A minibinder for a putative endonuclease from Pustulibacterium marinum

The surface this binder covers is a patch of strands on a putative endonuclease from Pustulibacterium marinum, together with a neighbouring loop and the target's C-terminal tail. The strands offer aromatic and leucine side chains, the loop mixes charged and nonpolar ones, and the tail ends in a pair of leucines. All structures and outcomes here are computational predictions, and none has been checked by experiment.

The target sequence is: MCYVYIVSDDLRTKFLTGITDDCKALDLASKRKFKHLIYFETFRNLKHAMKREKELKRWKLGWKLALIKRMNPKLKSLL

The starting binder, a helical protein of 74 residues, is: SSRIEEIAKGFRKAYKDPKLLEKVLKKYFPSLSEKEVKRVVSRWEKYLRKSKKKKKISRSELILLMMMAIGAAQ

This is the structural model for those sequences.
Amino acid sequence: MCYVYIVSDDLRTKFLTGITDDCKALDLASKRKFKHLIYFETFRNLKHAMKREKELKRWKLGWKLALIKRMNPKLKSLL
Amino acid sequence: SSRIEEIAKGFRKAYKDPKLLEKVLKKYFPSLSEKEVKRVVSRWEKYLRKSKKKKKISRSELILLMMMAIGAAQ
């Protein structure tokens, strides 16, 4: 299982898109201010996940917030 | 946020104990079938074997376990 995720800072002013899988924990230690998982999508196919990650990375912040808010309107940390 | 904190506490206590992890998953993700719970535990155990010998579960690892559980419940 692969994951395309979005993490954010305490103030929710910055958002970082990444990709991981069941074999690898997120590298949050090197991304000190991005402590909060806000959103993710699951994929069985890595190529599909990579395409989605590229797509989300290109989106303007307003488009990302609209996507996130459909399932997480208060931008709560999912952990 | 209190529900998420409770789940995280449960995961910190249970991550090395598959039977306890099943109980935590059933408690906080009641939409999961028994088969789905066992699959999440199996996927997590596979991760632990590859990561080798951690004294304490990290926040990044808790996030991975949370994604496994939430993703299975969708």

The binder's fourth helix lies across the target's Tyr3, Leu26, Leu37 and Phe40. Its third helix meets the target loop from Asp22 to Lys24, and its first helix meets the tail at Leu78 and Leu79. Every swap is made in the binder, and each design is compared with the parent, meaning the best design so far.

The first design swaps Ser60 to Val and Ile70 to Arg, both in the fourth helix. Ser60 rests against the target's Leu26 and hydrogen bonds to its backbone, while Ile70 lies on the target's Phe40. The pair is predicted to diminish binding sharply. No reliable pose emerges. Valine has no hydroxyl for the hydrogen bond and arginine brings charge to a nonpolar contact, so either could be responsible.

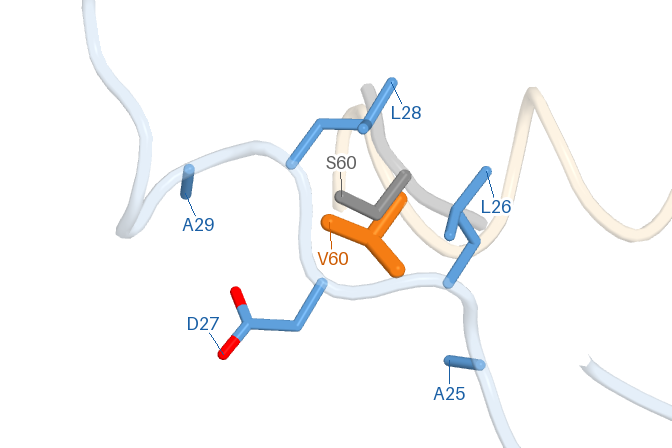
Ser60 to Val beside the target's Ala25 to Ala29, with the old side chain in gray, the new one in orange and target residues in blue. The close-ups each come from a single predicted structure, whose polar contacts are dashed; the discussion ignores those that don't recur across predictions.

The second design changes Ile4 to Ala and Ile63 to Leu. Ile4, in the first helix, contacts the target's Leu78 and Leu79, and Ile63, in the fourth, sits among the target's Leu26, Leu37 and Leu79. This design scores above the parent and replaces it. Ala4 only grazes the tail, while Leu63 keeps the same leucine partners. Leucine may fit that cluster better, and both new residues favor helix more than isoleucine does, but their contributions cannot be separated.

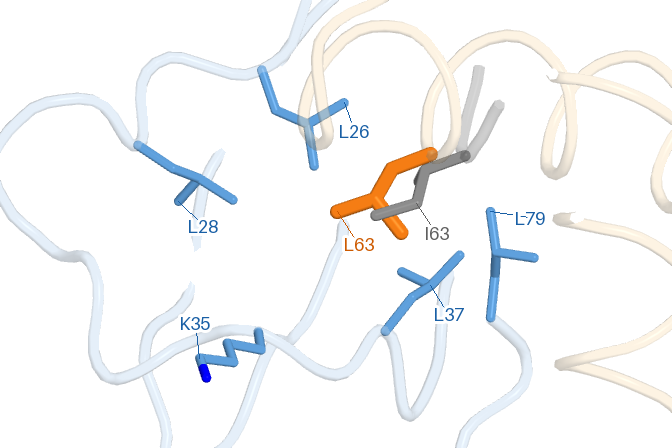
Ile63 to Leu among the target's Leu26, Leu37 and Leu79.

Next come Ser1 to Asp and Met67 to Asn. Ser1, at the binder's N terminus, brushes the target's Ser77, whereas Met67 reaches from the fourth helix to the target's Tyr3, Leu26, Leu37 and Phe40. Predicted affinity is much lower, and the binder's placement becomes uncertain. A short polar amide in the middle of a hydrophobic patch is the likelier cause, although it is not tested alone.

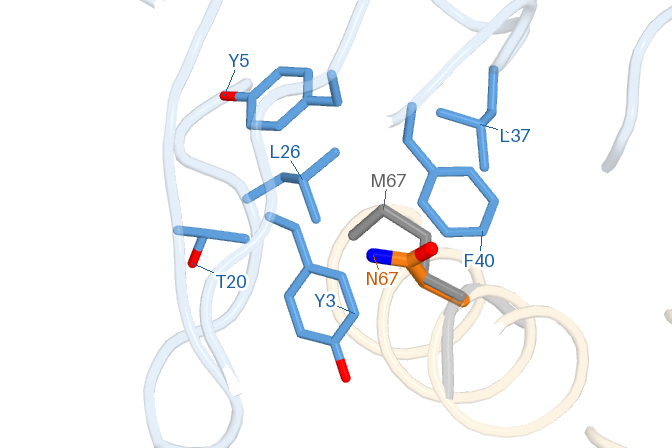
Met67 to Asn, laid onto the parent's pose, near the target's Tyr3, Leu26, Leu37 and Phe40.

The fourth design swaps Glu61 to Leu, at a fourth-helix position that only skims the target's Ala25. It scores far below the parent. Leu61 finds no lasting partner, and the binder's Leu64 loses the target's Asp22, although the binder's Arg59 gains contact with the target's Leu79. These shifts hardly explain so large a drop. Perhaps the glutamate helps balance the charge of this very basic binder.

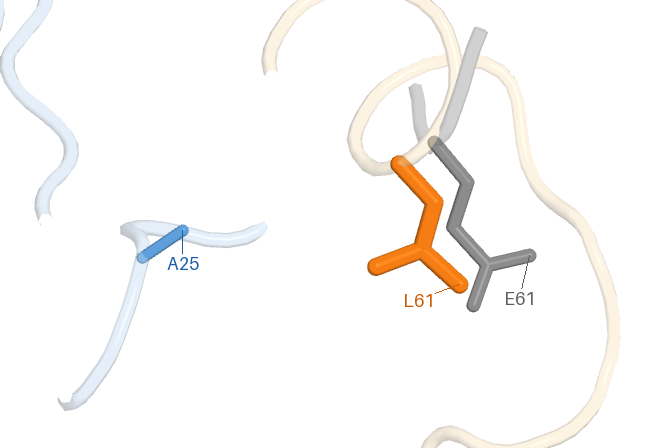
Glu61 to Leu near the target's Ala25.

Arg43 to Thr is then paired with Leu64 to Val. Arg43, in the third helix, hydrogen bonds to the target's Tyr3 and forms a salt bridge with its Asp22, and Leu64, in the fourth, leans on the same residues. The design is predicted to bind much more weakly. Both new side chains still touch Asp22, but the salt bridge is gone and neither reaches Tyr3. This corner of the target probably needs longer side chains.

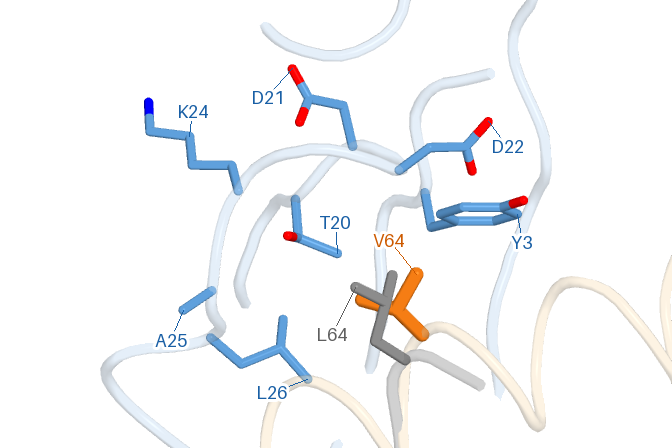
Leu64 to Val near the target's Tyr3 and Asp22.

The sixth design combines Tyr47 to Gln with Ile70 to Thr. Tyr47 lies against the target's Cys23 and Lys24 from the third helix, and Ile70 covers the target's Phe40. Together the swaps are predicted to diminish binding greatly, leaving no trustworthy model of the complex. Each trades nonpolar surface for a smaller, more polar group, which plausibly weakens the hold at separate points.

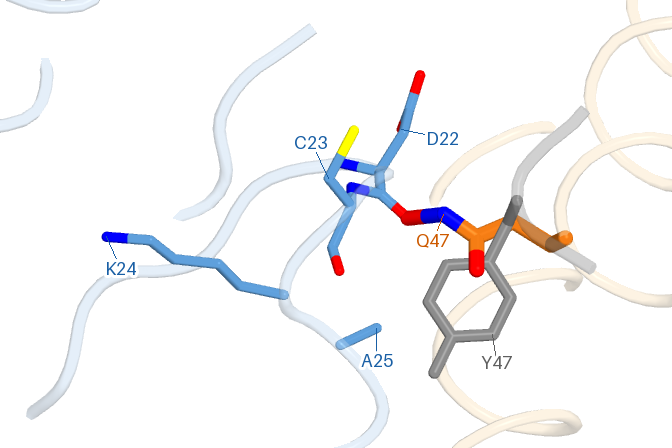
Tyr47 to Gln beside the target's Asp22 to Ala25.

In the seventh, Ser60 goes to Lys and Leu63 to Phe. Ser60 touches the target's Ala25 and Leu26 and bonds to the Leu26 backbone, while Leu63 occupies the cluster of target leucines. The result scores well below the parent, again without a dependable pose. Both replacements are larger, so crowding around Leu26 is a reasonable guess.

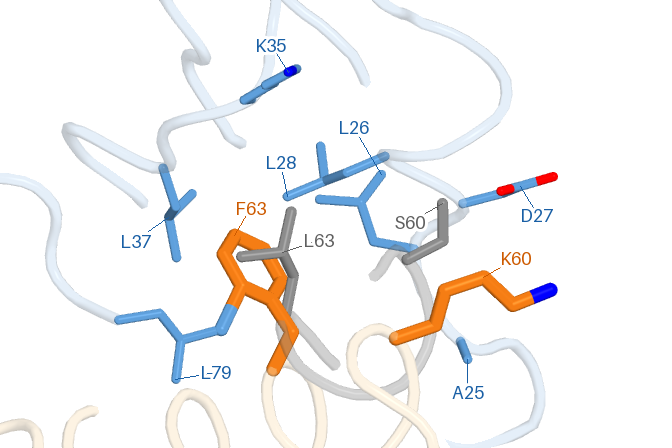
Leu63 to Phe and Ser60 to Lys near the target's Ala25, Leu26, Leu37 and Leu79.

The eighth design changes Leu62 to Ser, where the fourth helix makes only glancing contact with the target's Leu79. Predicted affinity is lower. Ser62 is just as peripheral, and the binder's Ala4 and Ile7 actually gain contact with Leu79, so the interface does not account for the loss. The leucine may instead support the binder's own fold.

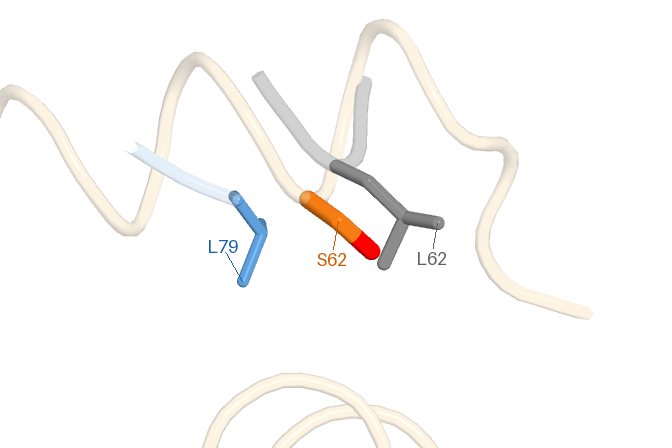
Leu62 to Ser near the target's Leu79.

Ser60 to Asn and Leu64 to Asp follow, replacing the serine that bonds to the target's Leu26 backbone and the leucine that meets its Tyr3 and Asp22. This design is predicted to bind more weakly than the parent. It adopts a different pose, with Asn60 hydrogen bonding to the backbone of the target's Met1 and Asp21, and Asp64 touching Met1 and bonding to Tyr3. An aspartate beside Asp22 could disfavor the original arrangement, and the new bonds apparently do not compensate.

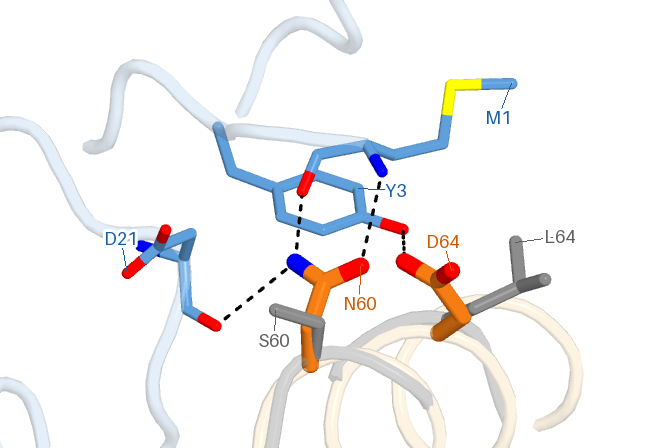
Leu64 to Asp and Ser60 to Asn, with the old binder laid onto the new pose, near the target's Met1, Tyr3 and Asp21.

The tenth design swaps Met66 to Ala, at a fourth-helix position resting on the target's Leu79. The swap is predicted to boost binding, and this becomes the parent. Ala66 keeps the contact, while the binder's Ala4 now meets the target's Ser77 and Leu79, and its Ile7 reaches Leu79. The smaller side chain may let the tail settle against the first helix, though similar contacts appeared with Ser62 and did not rescue that design.

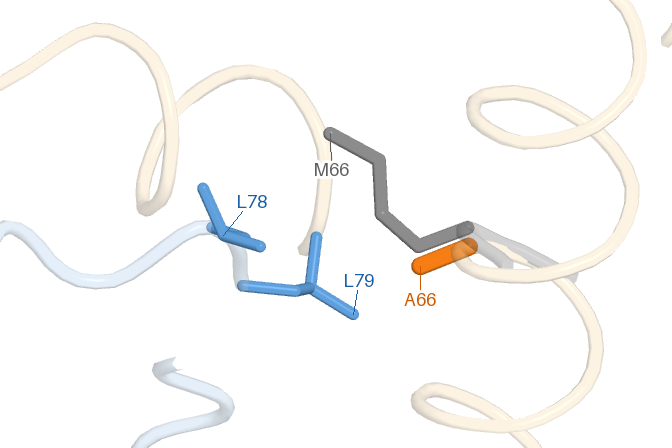
Met66 to Ala beside the target's Leu78 and Leu79.

The eleventh changes Gly10 to Ala in the first helix and Leu32 to Ile in a loop. Neither old residue has a consistent contact with the target. Predicted affinity is higher, and both swaps are carried forward. The new residues also stay off the interface, but the binder's Leu64 picks up the target's Ala25. The benefit is presumably indirect, perhaps from alanine steadying the helix, though neither swap is isolated.

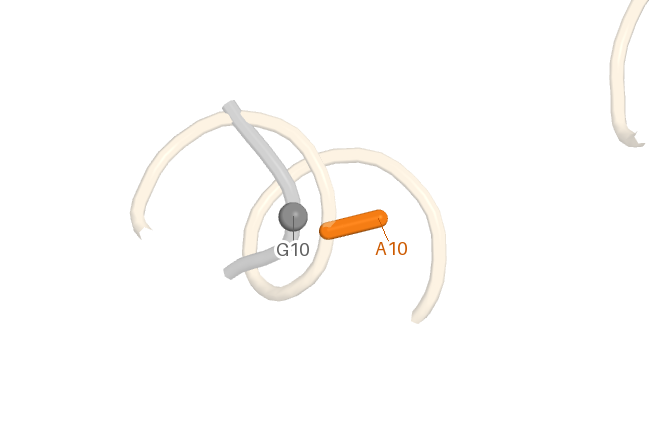
Gly10 to Ala, with no target residue close enough to be drawn.

Tyr47 to Trp then enlarges the ring that lies against the target's Cys23 and Lys24. The design scores far below the parent. Trp47 contacts the target's Asp22 instead. The binder's Ser60 and Leu63 lose their packing against the target's Leu26, and its Leu64 loses Ala25, although its Phe11 gains Leu79. The bigger ring seems to disturb how the whole target loop is seated, so being aromatic is not enough here.

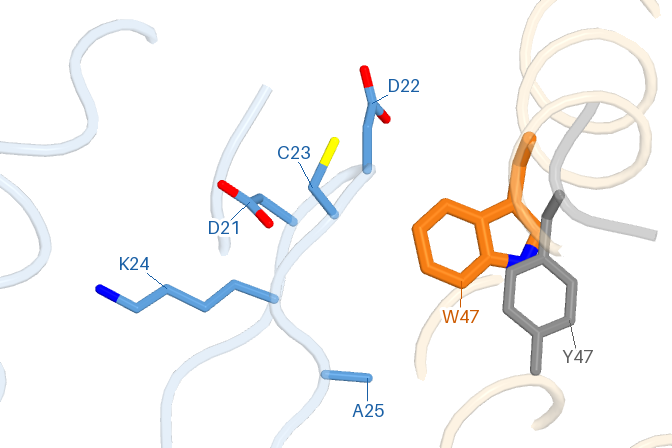
Tyr47 to Trp beside the target's Asp21 to Ala25.

The thirteenth design swaps Met68 to Tyr, where the fourth helix touches the target's Asp22. It is predicted to bind far more weakly. Tyr68 contacts the target's Tyr3 and Asp22 and hydrogen bonds to the Asp22 backbone, but the binder's Leu64 loses Asp22. The rigid ring may gain its contacts by displacing a neighbour that methionine accommodates.

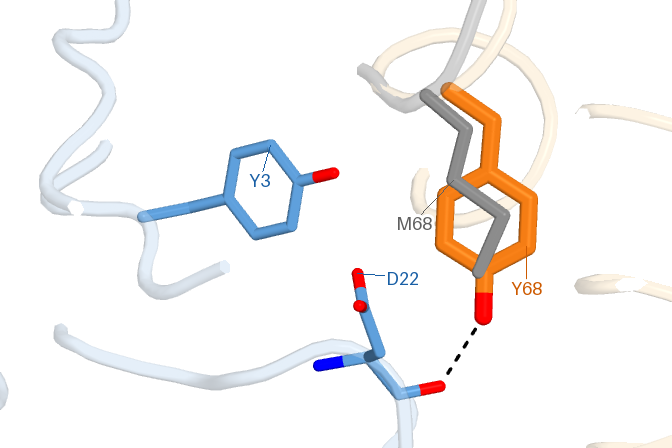
Met68 to Tyr near the target's Tyr3 and Asp22.

Ala4 to Val is next combined with Ile70 to Leu. Ala4 meets the target's Ser77 and Leu79, and Ile70 meets its Phe40. The combination scores below the parent. Val4 trades Ser77 for Leu78, recovering the contacts of the original isoleucine, while Leu70 stays on Phe40. That fits a preference for a small residue at position 4, but the altered shape at 70 could also be the cause.

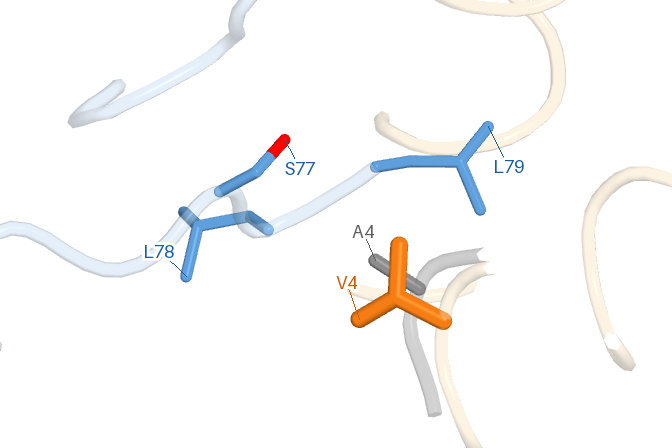
Ala4 to Val against the target's Ser77, Leu78 and Leu79.

The fifteenth design makes the swaps Leu64 to Lys and Met68 to Lys. Leu64 contacts the target's Tyr3, Asp22 and Ala25, and Met68 also touches Asp22. Predicted affinity is very much lower. The pose changes, with Lys64 against the target's Cys23 and Lys68 lacking a stable partner. Neither forms a salt bridge with Asp22, which suggests that these positions serve through nonpolar fit despite the nearby acid.

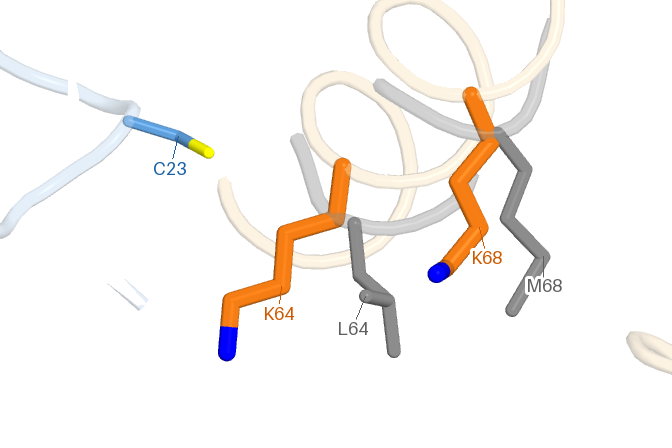
Leu64 to Lys and Met68 to Lys, with the old binder laid onto the new pose, near the target's Cys23.

Ser60 to Arg, on its own, replaces the small residue that touches the target's Leu26 and bonds to its backbone. The swap is predicted to diminish binding severely. Arg60 forms a salt bridge with the target's Asp27 and the binder's Arg43 gains the target's Met1, but the bond to Leu26 disappears and the binder's Leu64 loses Ala25. Every replacement tried at 60 is larger than serine and lacks its hydroxyl, so a close approach to the Leu26 backbone probably matters more than a new charge pair.

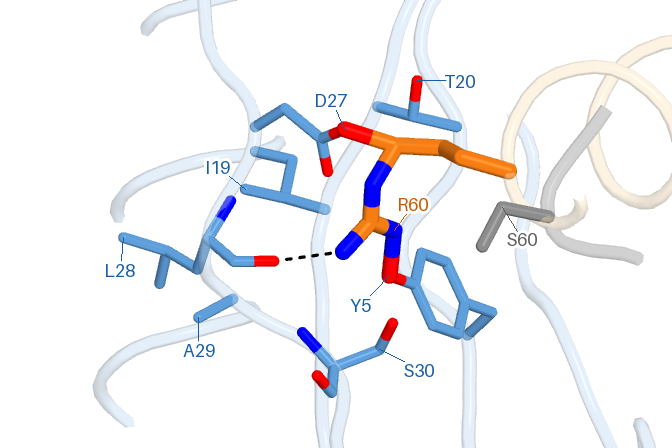
Ser60 to Arg near the target's Asp27, Leu28 and Ala29.

The best design overall is the eleventh, which carries Ile4 to Ala, Gly10 to Ala, Leu32 to Ile, Ile63 to Leu and Met66 to Ala. It has a confidently modelled interface and is predicted to bind much more tightly than the starting binder.

Its sequence is: SSRAEEIAKAFRKAYKDPKLLEKVLKKYFPSISEKEVKRVVSRWEKYLRKSKKKKKISRSELLLLAMMAIGAAQ

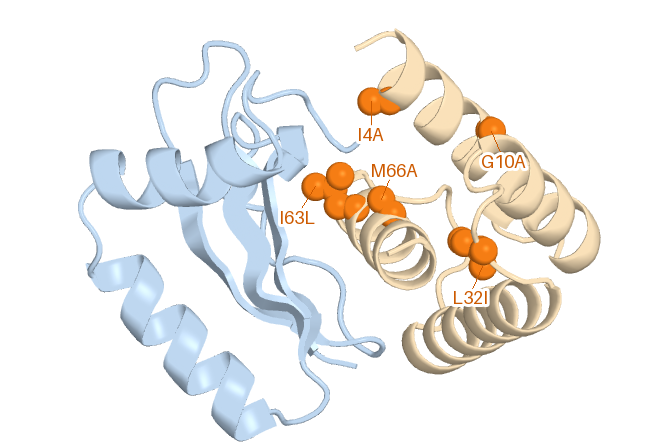
The whole final complex, with the target in pale blue, the binder in pale orange and the side chains that differ from the start as orange spheres.

For this target, the predictions favor a nonpolar face on the binder's fourth helix: Leu63 among the target's Leu26, Leu37 and Leu79, Met67 across its Tyr3, Tyr5, Leu26, Leu37 and Phe40, and Ile70 on Phe40. Along the target loop they favor a small hydrogen-bonding serine at binder position 60, tyrosine at 47, and nonpolar Leu64 and Met68 beside the target's Asp22. The binder's Arg43 supplies the salt bridge to that aspartate, and its Arg59, never varied, bonds to the backbone of the target's Lys35 and Leu79. Around the tail, alanine is favored at 66 and probably at 4, with the binder's Ile7 and Ala8 also meeting Leu79.

The predictions argue against extra bulk at 47, 60 and 68, and against replacing Glu61 with leucine or Leu62 with serine, however peripheral they look. Polar or charged residues at 64, 67 and 70 also appear unfavorable, though that evidence comes from paired swaps. A new hydrogen bond or salt bridge is not expected to help here if it costs the close fit along the target loop.